User: The target is a DUF1273 family protein from Alistipes.

Target sequence: MAADWLLLGVEAERNRSVAFTGHQDYDGSADGILRAAVYRLWSEGFRFFLSGMACGFDLAAAEAVLALRGECAGMELVAVVPFAGQPDSFSDADKRRYADVLAAADRTVVLADSYSRGCYYRRNDYLVDHAVRVVAWYIRRNSGTGYTVRRARHQGIEVLNLYEDKMNPTLF

Starting binder: MKEKEKIELVKFILEILEDFEEEVEEDAKEGKSNKEEDEDQLFYLILSFIEKVNSAENPKKYEKLFKDFYKIVKKILKILKKVK

Structure prediction before any mutation:
């Protein structure tokens, strides 16, 4: 009984949810079109924006949501953390960036108490399972980002790859 | 989940594994392997495949897919064993 109503609530929330996936070496060069994409999705009715909290694109996307949240009613950042110690190996600058984003997030989902093999891919599957749109910074096929994009497309989830939009701005 | 949809998911996992094997082989030839990341991805693909097959109503429908999967996993493991 309790599991049934939770599942119904999860499906309704999923229909308004967007997940981010992108390379960890993302340098911020597309931050402008990233913010524009987040705003457009909000204007289409999306409310929940899921970041896997990795360095690079995940944190940049989370920051775009936080920057827009004050003017976009009902917009929420959901931090999806693969395990509780995720930032332990980050640079000092990225640890501070991570901590600031995590403290500001509207919700946090921690998928494991500690690191285990495959935890990053489990986090990626969680993102796809809980969203109906994906915003990506995707260049390299053989990567965690490439896995996530292929999985999303296989399930019929629309993927907006900002790398392609940057290269062809007349389409966006 | 319908049995037809389960089979398509298993076939999708096998397609990812085939692509992954090709990339691991190319990376090894070019001297740019990332053994830890490749082992993490392989481990996850194995678990995903086993979970889908174990939930199957008719395991015999997956027998050829399992043989193909196992053969590719063995090939990847041989490559990764040689990588530093």
């Amino acid at each position: 009984m309790a599991a049934d109503w939770l599942l119904l609530g999860v499906e309704a929330e999923r229909n308004r949810s967007v997940a981010f996936t992108g390379h960890q070496d993302y340098d911020g060069s597309a931050d402008g079109i990233l913010r524009a994409a987040v705003y457009r999705l909000w204007s289409e009715g999306f409310r929940f924006f899921l970041s896997g909290m990795a360095c690079g694109f995940d944190l940049a996307a989370a920051e775009a949501v936080l920057a827009l949240r004050g003017e976009c009613a009902g917009m929420e950042l959901v931090a999806v953390v693969p395990f509780a110690g995720q930032p332990d190996s980050f640079s000092d600058a990225d640890k501070r960036r991570y901590a600031d984003v995590l403290a500001a997030a509207d919700r946090t989902v921690v998928l494991a108490d500690s690191y285990s093999r495959g935890c990053y891919y489990r986090r990626n599957d969680y993102l796809v399972d809980h969203a109906v749109r994906v915003v990506a910074w995707y260049i390299r096929r053989n990567s965690g980002t490439g896995y996530t994009v292929r999985r999303a497309r296989h399930q019929g989830i629309e993927v907006l790859n900002l790398y392609e939009d940057k290269m062809n701005p007349t389409l966006f | 989940m319908k049995e037809k949809e389960k089979i398509e998911l298993v076939k999708f996992i096998l397609e990812i594994l085939e692509d992954f094997e090709e990339e691991v082989e190319e990376d090894a030839k070019e001297g740019k392997s990332n053994k830890e990341e490749d082992e993490d991805q392989l481990f996850y693909l194995i678990l995903s495949f086993i979970e889908k097959v174990n939930s199957a109503e008719n395991p015999k429908k997956y027998e050829k897919l399992f043989k193909d999967f196992y053969k590719i996993v063995k090939k990847i493991l041989k490559i990764l064993k040689k990588v530093k």

Advisor: Every structure and change in binding described here is a prediction, not a measurement.

User: Weaker or stronger: the binder with Tyr44 to Val?

Advisor: Weaker, by prediction. On the binder's second helix, Tyr44 lies against the target's Tyr121, Arg122, Asp125 and Tyr147 and hydrogen bonds to Asp125. Valine has neither the reach nor the hydroxyl, which probably explains why the mutant cannot be placed reliably on the target. The starting design stays.

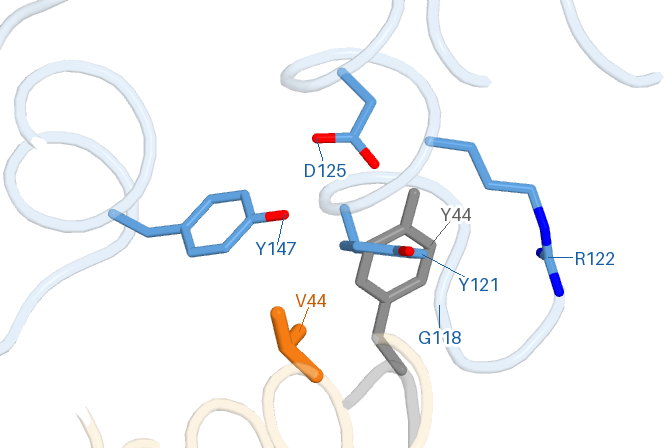
Binder Tyr44 to Val, with the old side chain gray, the new one orange, and target residues including Tyr121, Asp125 and Tyr147 blue. The close-ups each come from a single predicted structure, whose polar contacts are dashed; some don't hold up in repeat predictions, and the text doesn't count them.

User: I'm thinking about Glu8 to Gln, Glu23 to Lys and Glu37 to Arg. Worth it?

Advisor: Probably not; binding is predicted to fall. Binder Glu23 rests against target Asn142, while Glu8 grazes target His154 and Glu37 grazes target Tyr121 and Gly144. The mutant's position is uncertain. Together the swaps make the binder more positive, which may suit this arginine-rich site poorly, and none is kept.

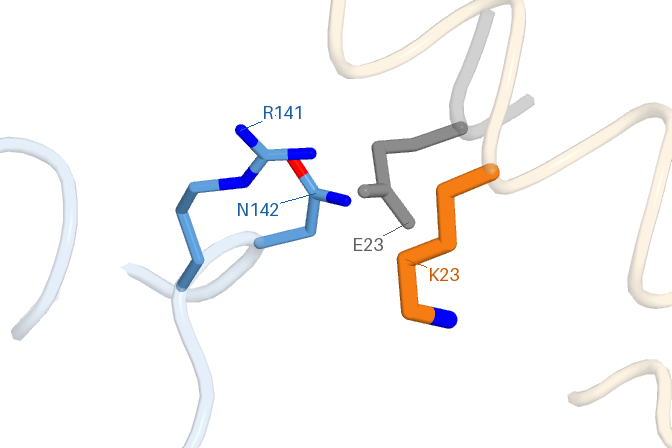
Binder Glu23 to Lys, with target Arg141 and Asn142.

User: Do Asp19 to Gln and Asp40 to Tyr strengthen the binder's hold?

Advisor: No, predicted binding gets weaker, so both are dropped. Binder Asp19 forms salt bridges with target Arg141 and Arg150, and Asp40 pairs with target Arg117 and hydrogen bonds to target Tyr115. Neutral replacements cannot form salt bridges, but the mutant has no dependable bound structure, and either swap could be responsible.

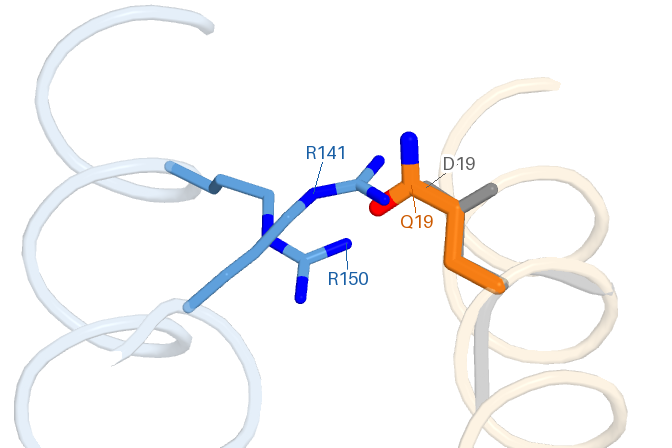
Binder Asp19 to Gln, overlaid on the earlier design's pose, with target Arg141 and Arg150.

User: Is binding lower or higher after Glu5 to Lys?

Advisor: Higher, as computed. Neither side chain at this first-helix position keeps contact with the target. Elsewhere, binder Phe12 trades target Arg150 for Gln155, Ile16 trades target Tyr147 for His154, and Asp19 exchanges its salt bridge to target Arg141 for a hydrogen bond to His154. These shifts do not clearly explain the gain. This mutant becomes the best design so far.

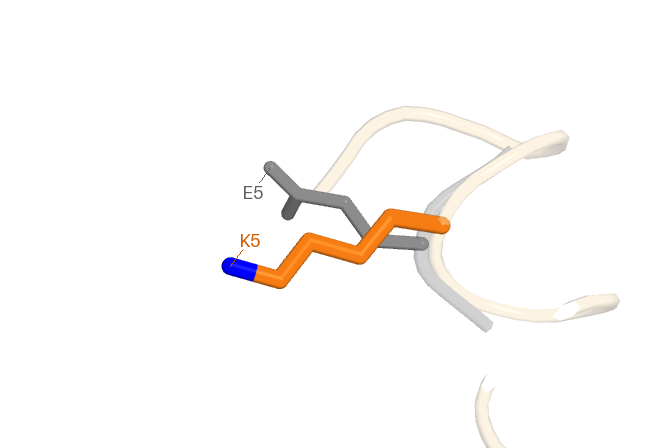
Binder Glu5 to Lys, with the old binder overlaid on the new pose and no target residue near enough to draw.

User: Weaker or stronger with Ile13 to Tyr and Phe43 to Asp?

Advisor: Much weaker in the prediction, and neither is kept. Binder Ile13 has no lasting contact, whereas Phe43 leans on target Arg117. Losing an aromatic face against arginine is a plausible cost, though the swaps come together and the mutant's contacts cannot be trusted.

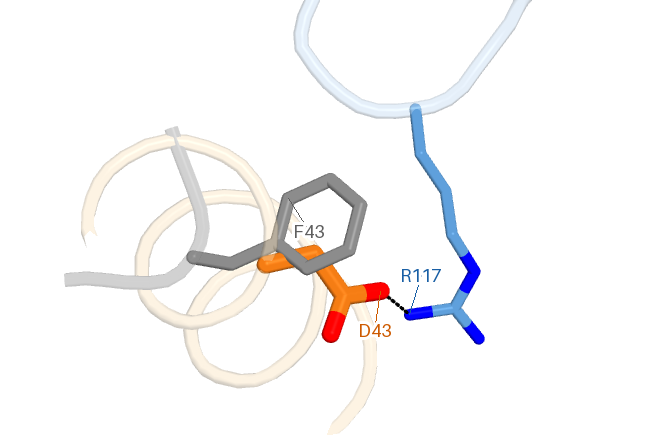
Binder Phe43 to Asp, with target Arg117.

User: Would Gln41 to Ala with Leu45 to Tyr be worth it?

Advisor: Not on this design; a large drop in binding is predicted. Binder Gln41 now touches target Tyr121 and Tyr147 and hydrogen bonds to Arg150, while Leu45 just brushes target Tyr147. Alanine cannot make that bond and tyrosine needs more room, but no clear bound arrangement emerges to show which matters.

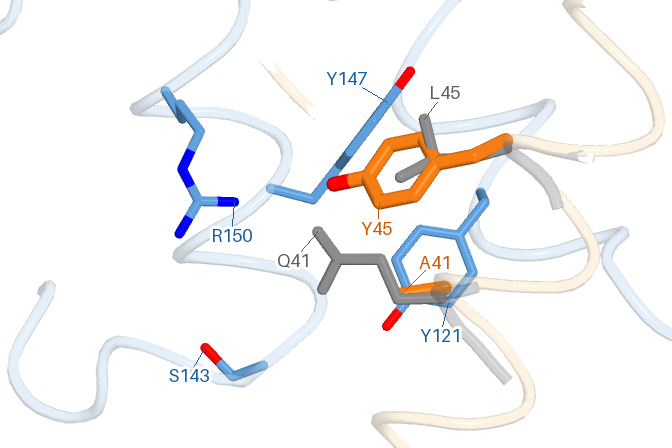
Binder Gln41 to Ala and Leu45 to Tyr, with target Tyr121, Ser143, Tyr147 and Arg150.

User: Does Leu45 to Tyr alone strengthen the hold?

Advisor: No, modelled binding gets far weaker. Leucine's light touch on target Tyr147 gives way to an unsettled complex, so this swap is damaging here even with binder Gln41 intact. Perhaps the ring does not fit among its present neighbours. The best design so far still carries only Glu5 to Lys.

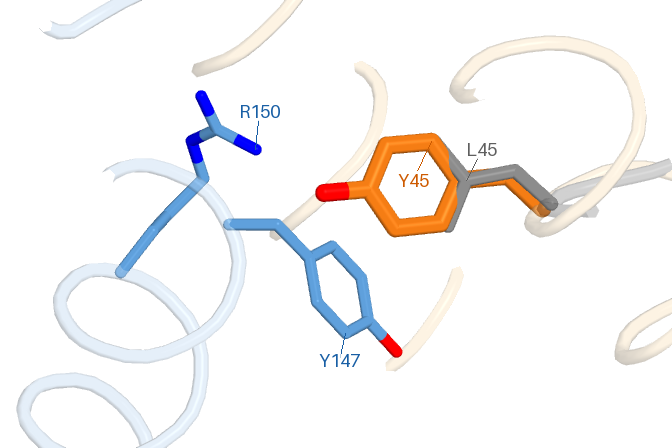
Binder Leu45 to Tyr, overlaid on the earlier design's pose, with target Tyr147 and Arg150.

User: Is binding lower or higher after Lys11 to Glu, Ile13 to Tyr and Glu23 to Phe?

Advisor: Predicted binding is much higher. All three sit on the binder's first helix. Position 11 has no stable contact before or after, but Tyr13 gains a hydrogen bond to target Tyr147. Phe23 gives up glutamate's salt bridge to target Arg150, stays against Arg141 and also covers Asn142.

Binder Asp19 now pairs with target Arg150, and binder Phe20 and Asp27 reach target Asn142, while the recently gained contacts with target His154 and Gln155 disappear. The new rings may seat the helix better, though no single swap can take the credit. All three carry forward.

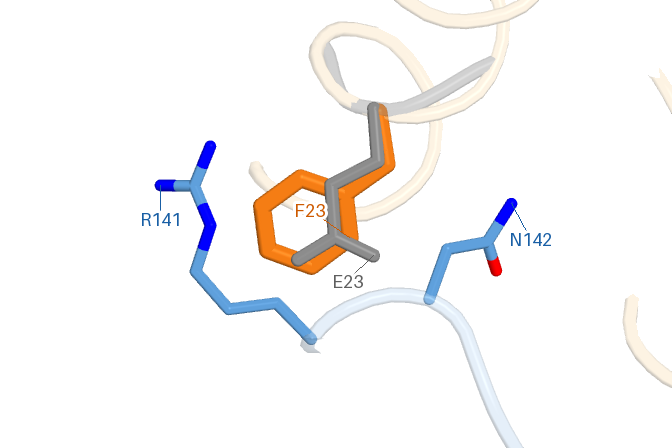
Binder Glu23 to Phe, with the old binder overlaid on the new pose, beside target Arg141 and Asn142.

User: Weaker or stronger: this new binder with Gln41 to Ala and Leu45 to Tyr?

Advisor: Stronger, by prediction, and both join the best design so far. Ala41 loses glutamine's hydrogen bonds to target Tyr121 and Asn142 but still touches Tyr121. Where Leu45 meets only target Tyr147, Tyr45 spans Tyr121 and Tyr147, although binder Tyr44 lets go of the latter. The same pair is harmful on the earlier design, so the first-helix swaps may position the binder to accommodate the ring.

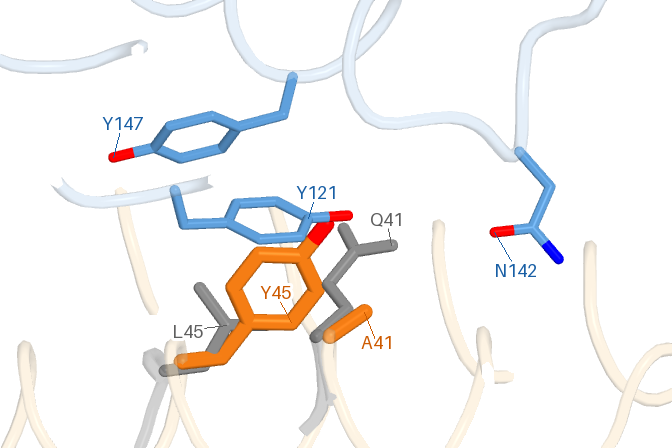
Binder Gln41 to Ala and Leu45 to Tyr, with target Tyr121, Asn142 and Tyr147.

User: I'm considering Ser48 to Lys. Worth it?

Advisor: Probably, yes. A gain in binding is predicted. On the second helix, Ser48 has no regular partner, while the longer lysine just reaches target Asp125. Binder Tyr44 also regains target Tyr147 and loses Gly118. Attraction between opposite charges may help, though the contact is marginal. Lys48 is kept.

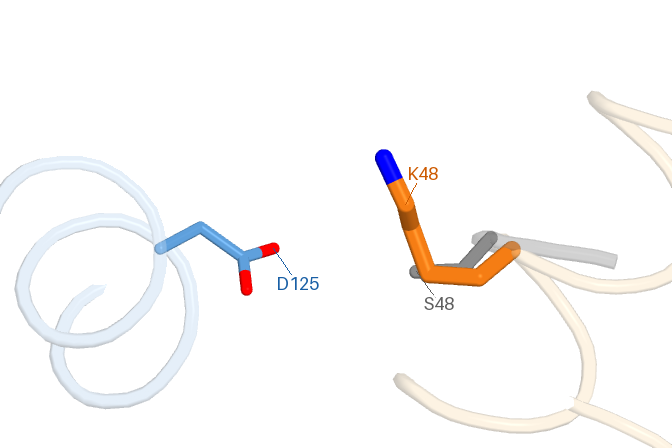
Binder Ser48 to Lys, with target Asp125.

User: Does Tyr44 to Arg tighten the binder's grip?

Advisor: No, binding is expected to weaken sharply, so Tyr44 stays. Its ring nestles among target Tyr121, Arg122 and Tyr147 and hydrogen bonds to Asp125, whereas the mutant finds no convincing placement. Arginine could in principle pair with that aspartate, but its failure alongside valine's suggests the site needs the aromatic shape.

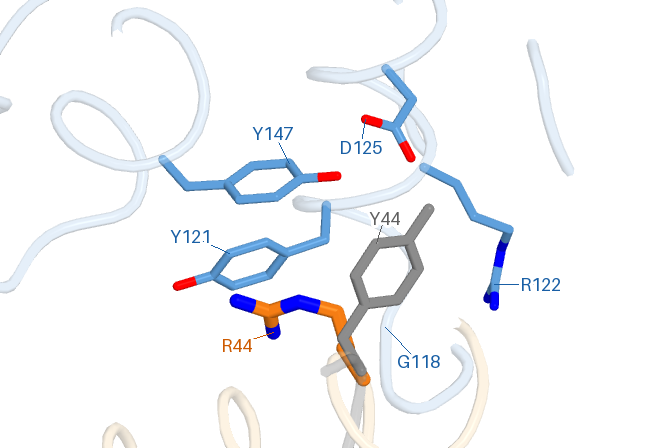
Binder Tyr44 to Arg, overlaid on the earlier design's pose, with target Tyr121, Arg122, Asp125 and Tyr147.

User: Is binding lower or higher after Asp38 to Ala, Ala41 to Leu and Phe43 to Asp?

Advisor: Far lower, as modelled. Binder Asp38 hydrogen bonds to target Asn142, Ala41 sits against target Tyr121, and Phe43 against target Arg117. The swaps remove a hydrogen-bond acceptor, add bulk and take away a ring. Any could hurt, and the new contacts are unresolved. None carries forward.

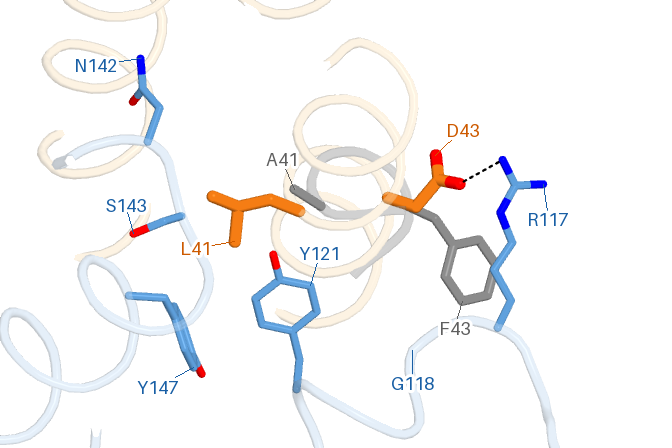
Binder Ala41 to Leu and Phe43 to Asp, with target residues including Arg117, Tyr121, Asn142 and Tyr147.

User: Weaker or stronger with Phe23 to Asp, Asp27 to Ala and Tyr45 to Glu?

Advisor: Much weaker, the prediction says. Binder Phe23 covers target Arg141 and Asn142, Asp27 hydrogen bonds to that asparagine, and Tyr45 meets target Tyr121 and Tyr147. The mutant has no reliable fit. Replacing broad rings with acids and removing the hydrogen bond probably strips away too much, so the best design so far stands.

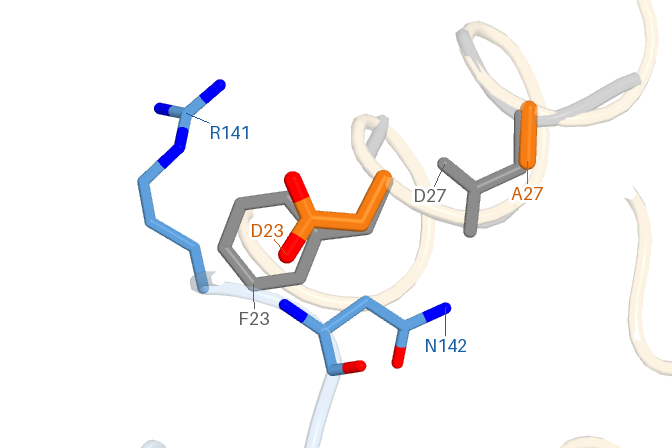
Binder Phe23 to Asp and Asp27 to Ala, overlaid on the earlier design's pose, with target Arg141 and Asn142.

User: What about Asp19 to Glu, Asp38 to Ala and Phe43 to Asp? Worth it?

Advisor: Probably not; binding is predicted to fall steeply. Binder Glu19 preserves the salt bridge to target Arg150, Asp43 forms one with target Arg117, and Ile16 gains target Tyr147. However, Ala38 only skims target Asn142, without the hydrogen bond. The new salt bridge apparently cannot offset what is lost, and the swaps are discarded.

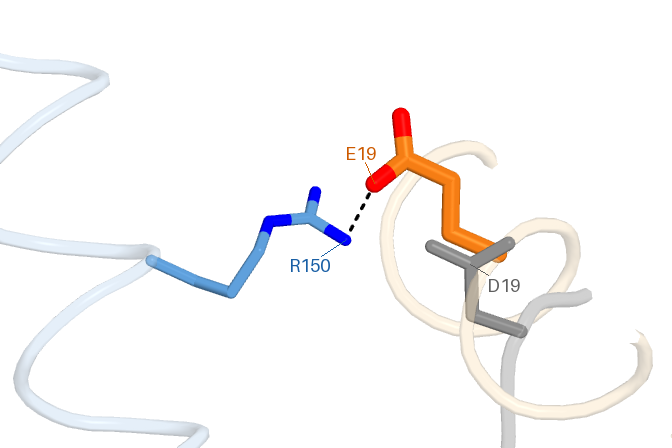
Binder Asp19 to Glu, with target Arg150.

User: Does Asp19 to Gly strengthen the hold?

Advisor: No, predicted binding stays roughly where it is. The salt bridge to target Arg150 vanishes and glycine makes no lasting contact in its place. That bridge seems to contribute little here, perhaps because water competes for the charges. With no gain, Asp19 stays.

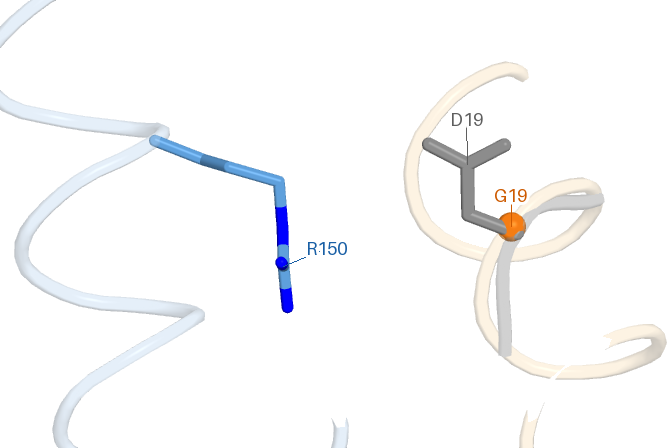
Binder Asp19 to Gly, with target Arg150.

User: Is binding lower or higher after Phe12 to Tyr and Lys48 to Glu?

Advisor: Much lower, as computed. Binder Phe12 lies against target Arg150, Arg151 and His154, but Tyr12 retains only His154. Glu48 puts a negative charge near target Asp125. Although binder Phe23 gains target Arg150, binder Ile16 and Asp19 lose their hold on it, and Tyr13 no longer rests against target Tyr147. Both the added hydroxyl and charge repulsion may contribute. Neither swap is kept.

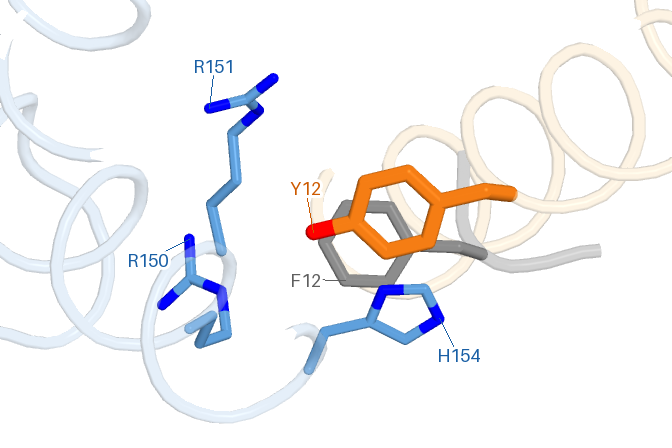
Binder Phe12 to Tyr, with target Arg150, Arg151 and His154.

User: Weaker or stronger: the binder with Phe12 to Gln?

Advisor: Far weaker, by prediction. Glutamine only grazes target His154 and Gln155, leaving the ring's contacts unreplaced. Binder Tyr13 shifts from target Tyr147 to Asp125 and Arg151, Ile16 moves from target Arg150 to Arg151, and Asp19 loses its salt bridge. Phe12 appears to hold the first helix in place, and it stays.

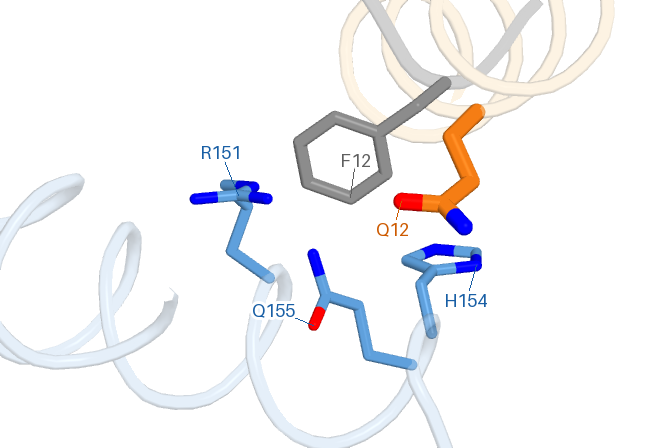
Binder Phe12 to Gln, with the old binder overlaid on the new pose, beside target Arg151, His154 and Gln155.

User: Which design is best overall?

Advisor: The one carrying Glu5 to Lys, Lys11 to Glu, Ile13 to Tyr, Glu23 to Phe, Gln41 to Ala, Leu45 to Tyr and Ser48 to Lys. It is predicted to bind far better than the start, with a confidently modelled interface.

Final binder: MKEKKKIELVEFYLEILEDFEEFVEEDAKEGKSNKEEDEDALFYYILKFIEKVNSAENPKKYEKLFKDFYKIVKKILKILKKVK

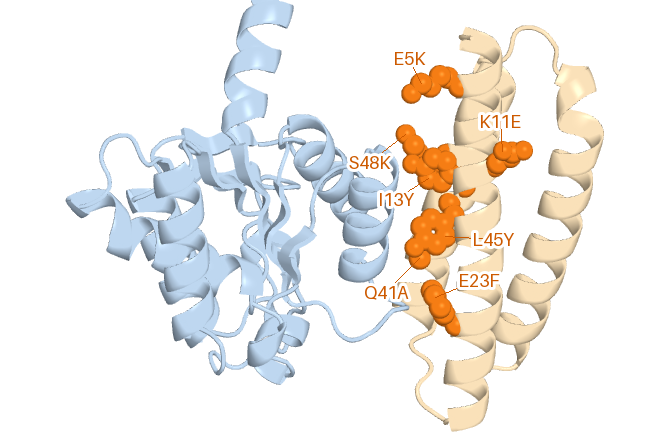
The whole final complex, with the target pale blue, the binder pale orange and side chains that differ from the start as orange spheres.

User: What does this target want from a binder?

Advisor: The predictions favor aromatic side chains against the target's tyrosines and arginines. The clearest cases are binder Phe12, against target Arg150, Arg151 and His154, and binder Tyr44, against target Tyr121, Arg122 and Tyr147 with a hydrogen bond to Asp125. Binder Tyr13, Phe23 and Phe43 fit the pattern, though their evidence comes from combined swaps. A small Ala41 with Tyr45 helps only once the first helix carries Glu11, Tyr13 and Phe23.

Around the rings, the favored design offers Asp27 and Asp38 to target Asn142, Glu26 to target Arg141, Asp40 to target Arg117, and Lys48 near target Asp125. Of these, only the lysine is tested alone, and binder Asp19's salt bridge looks dispensable. The predictions argue against replacing the interface rings with small, polar or charged side chains and, less certainly, against a hydroxyl at binder position 12, leucine at 41 or an acid at 48.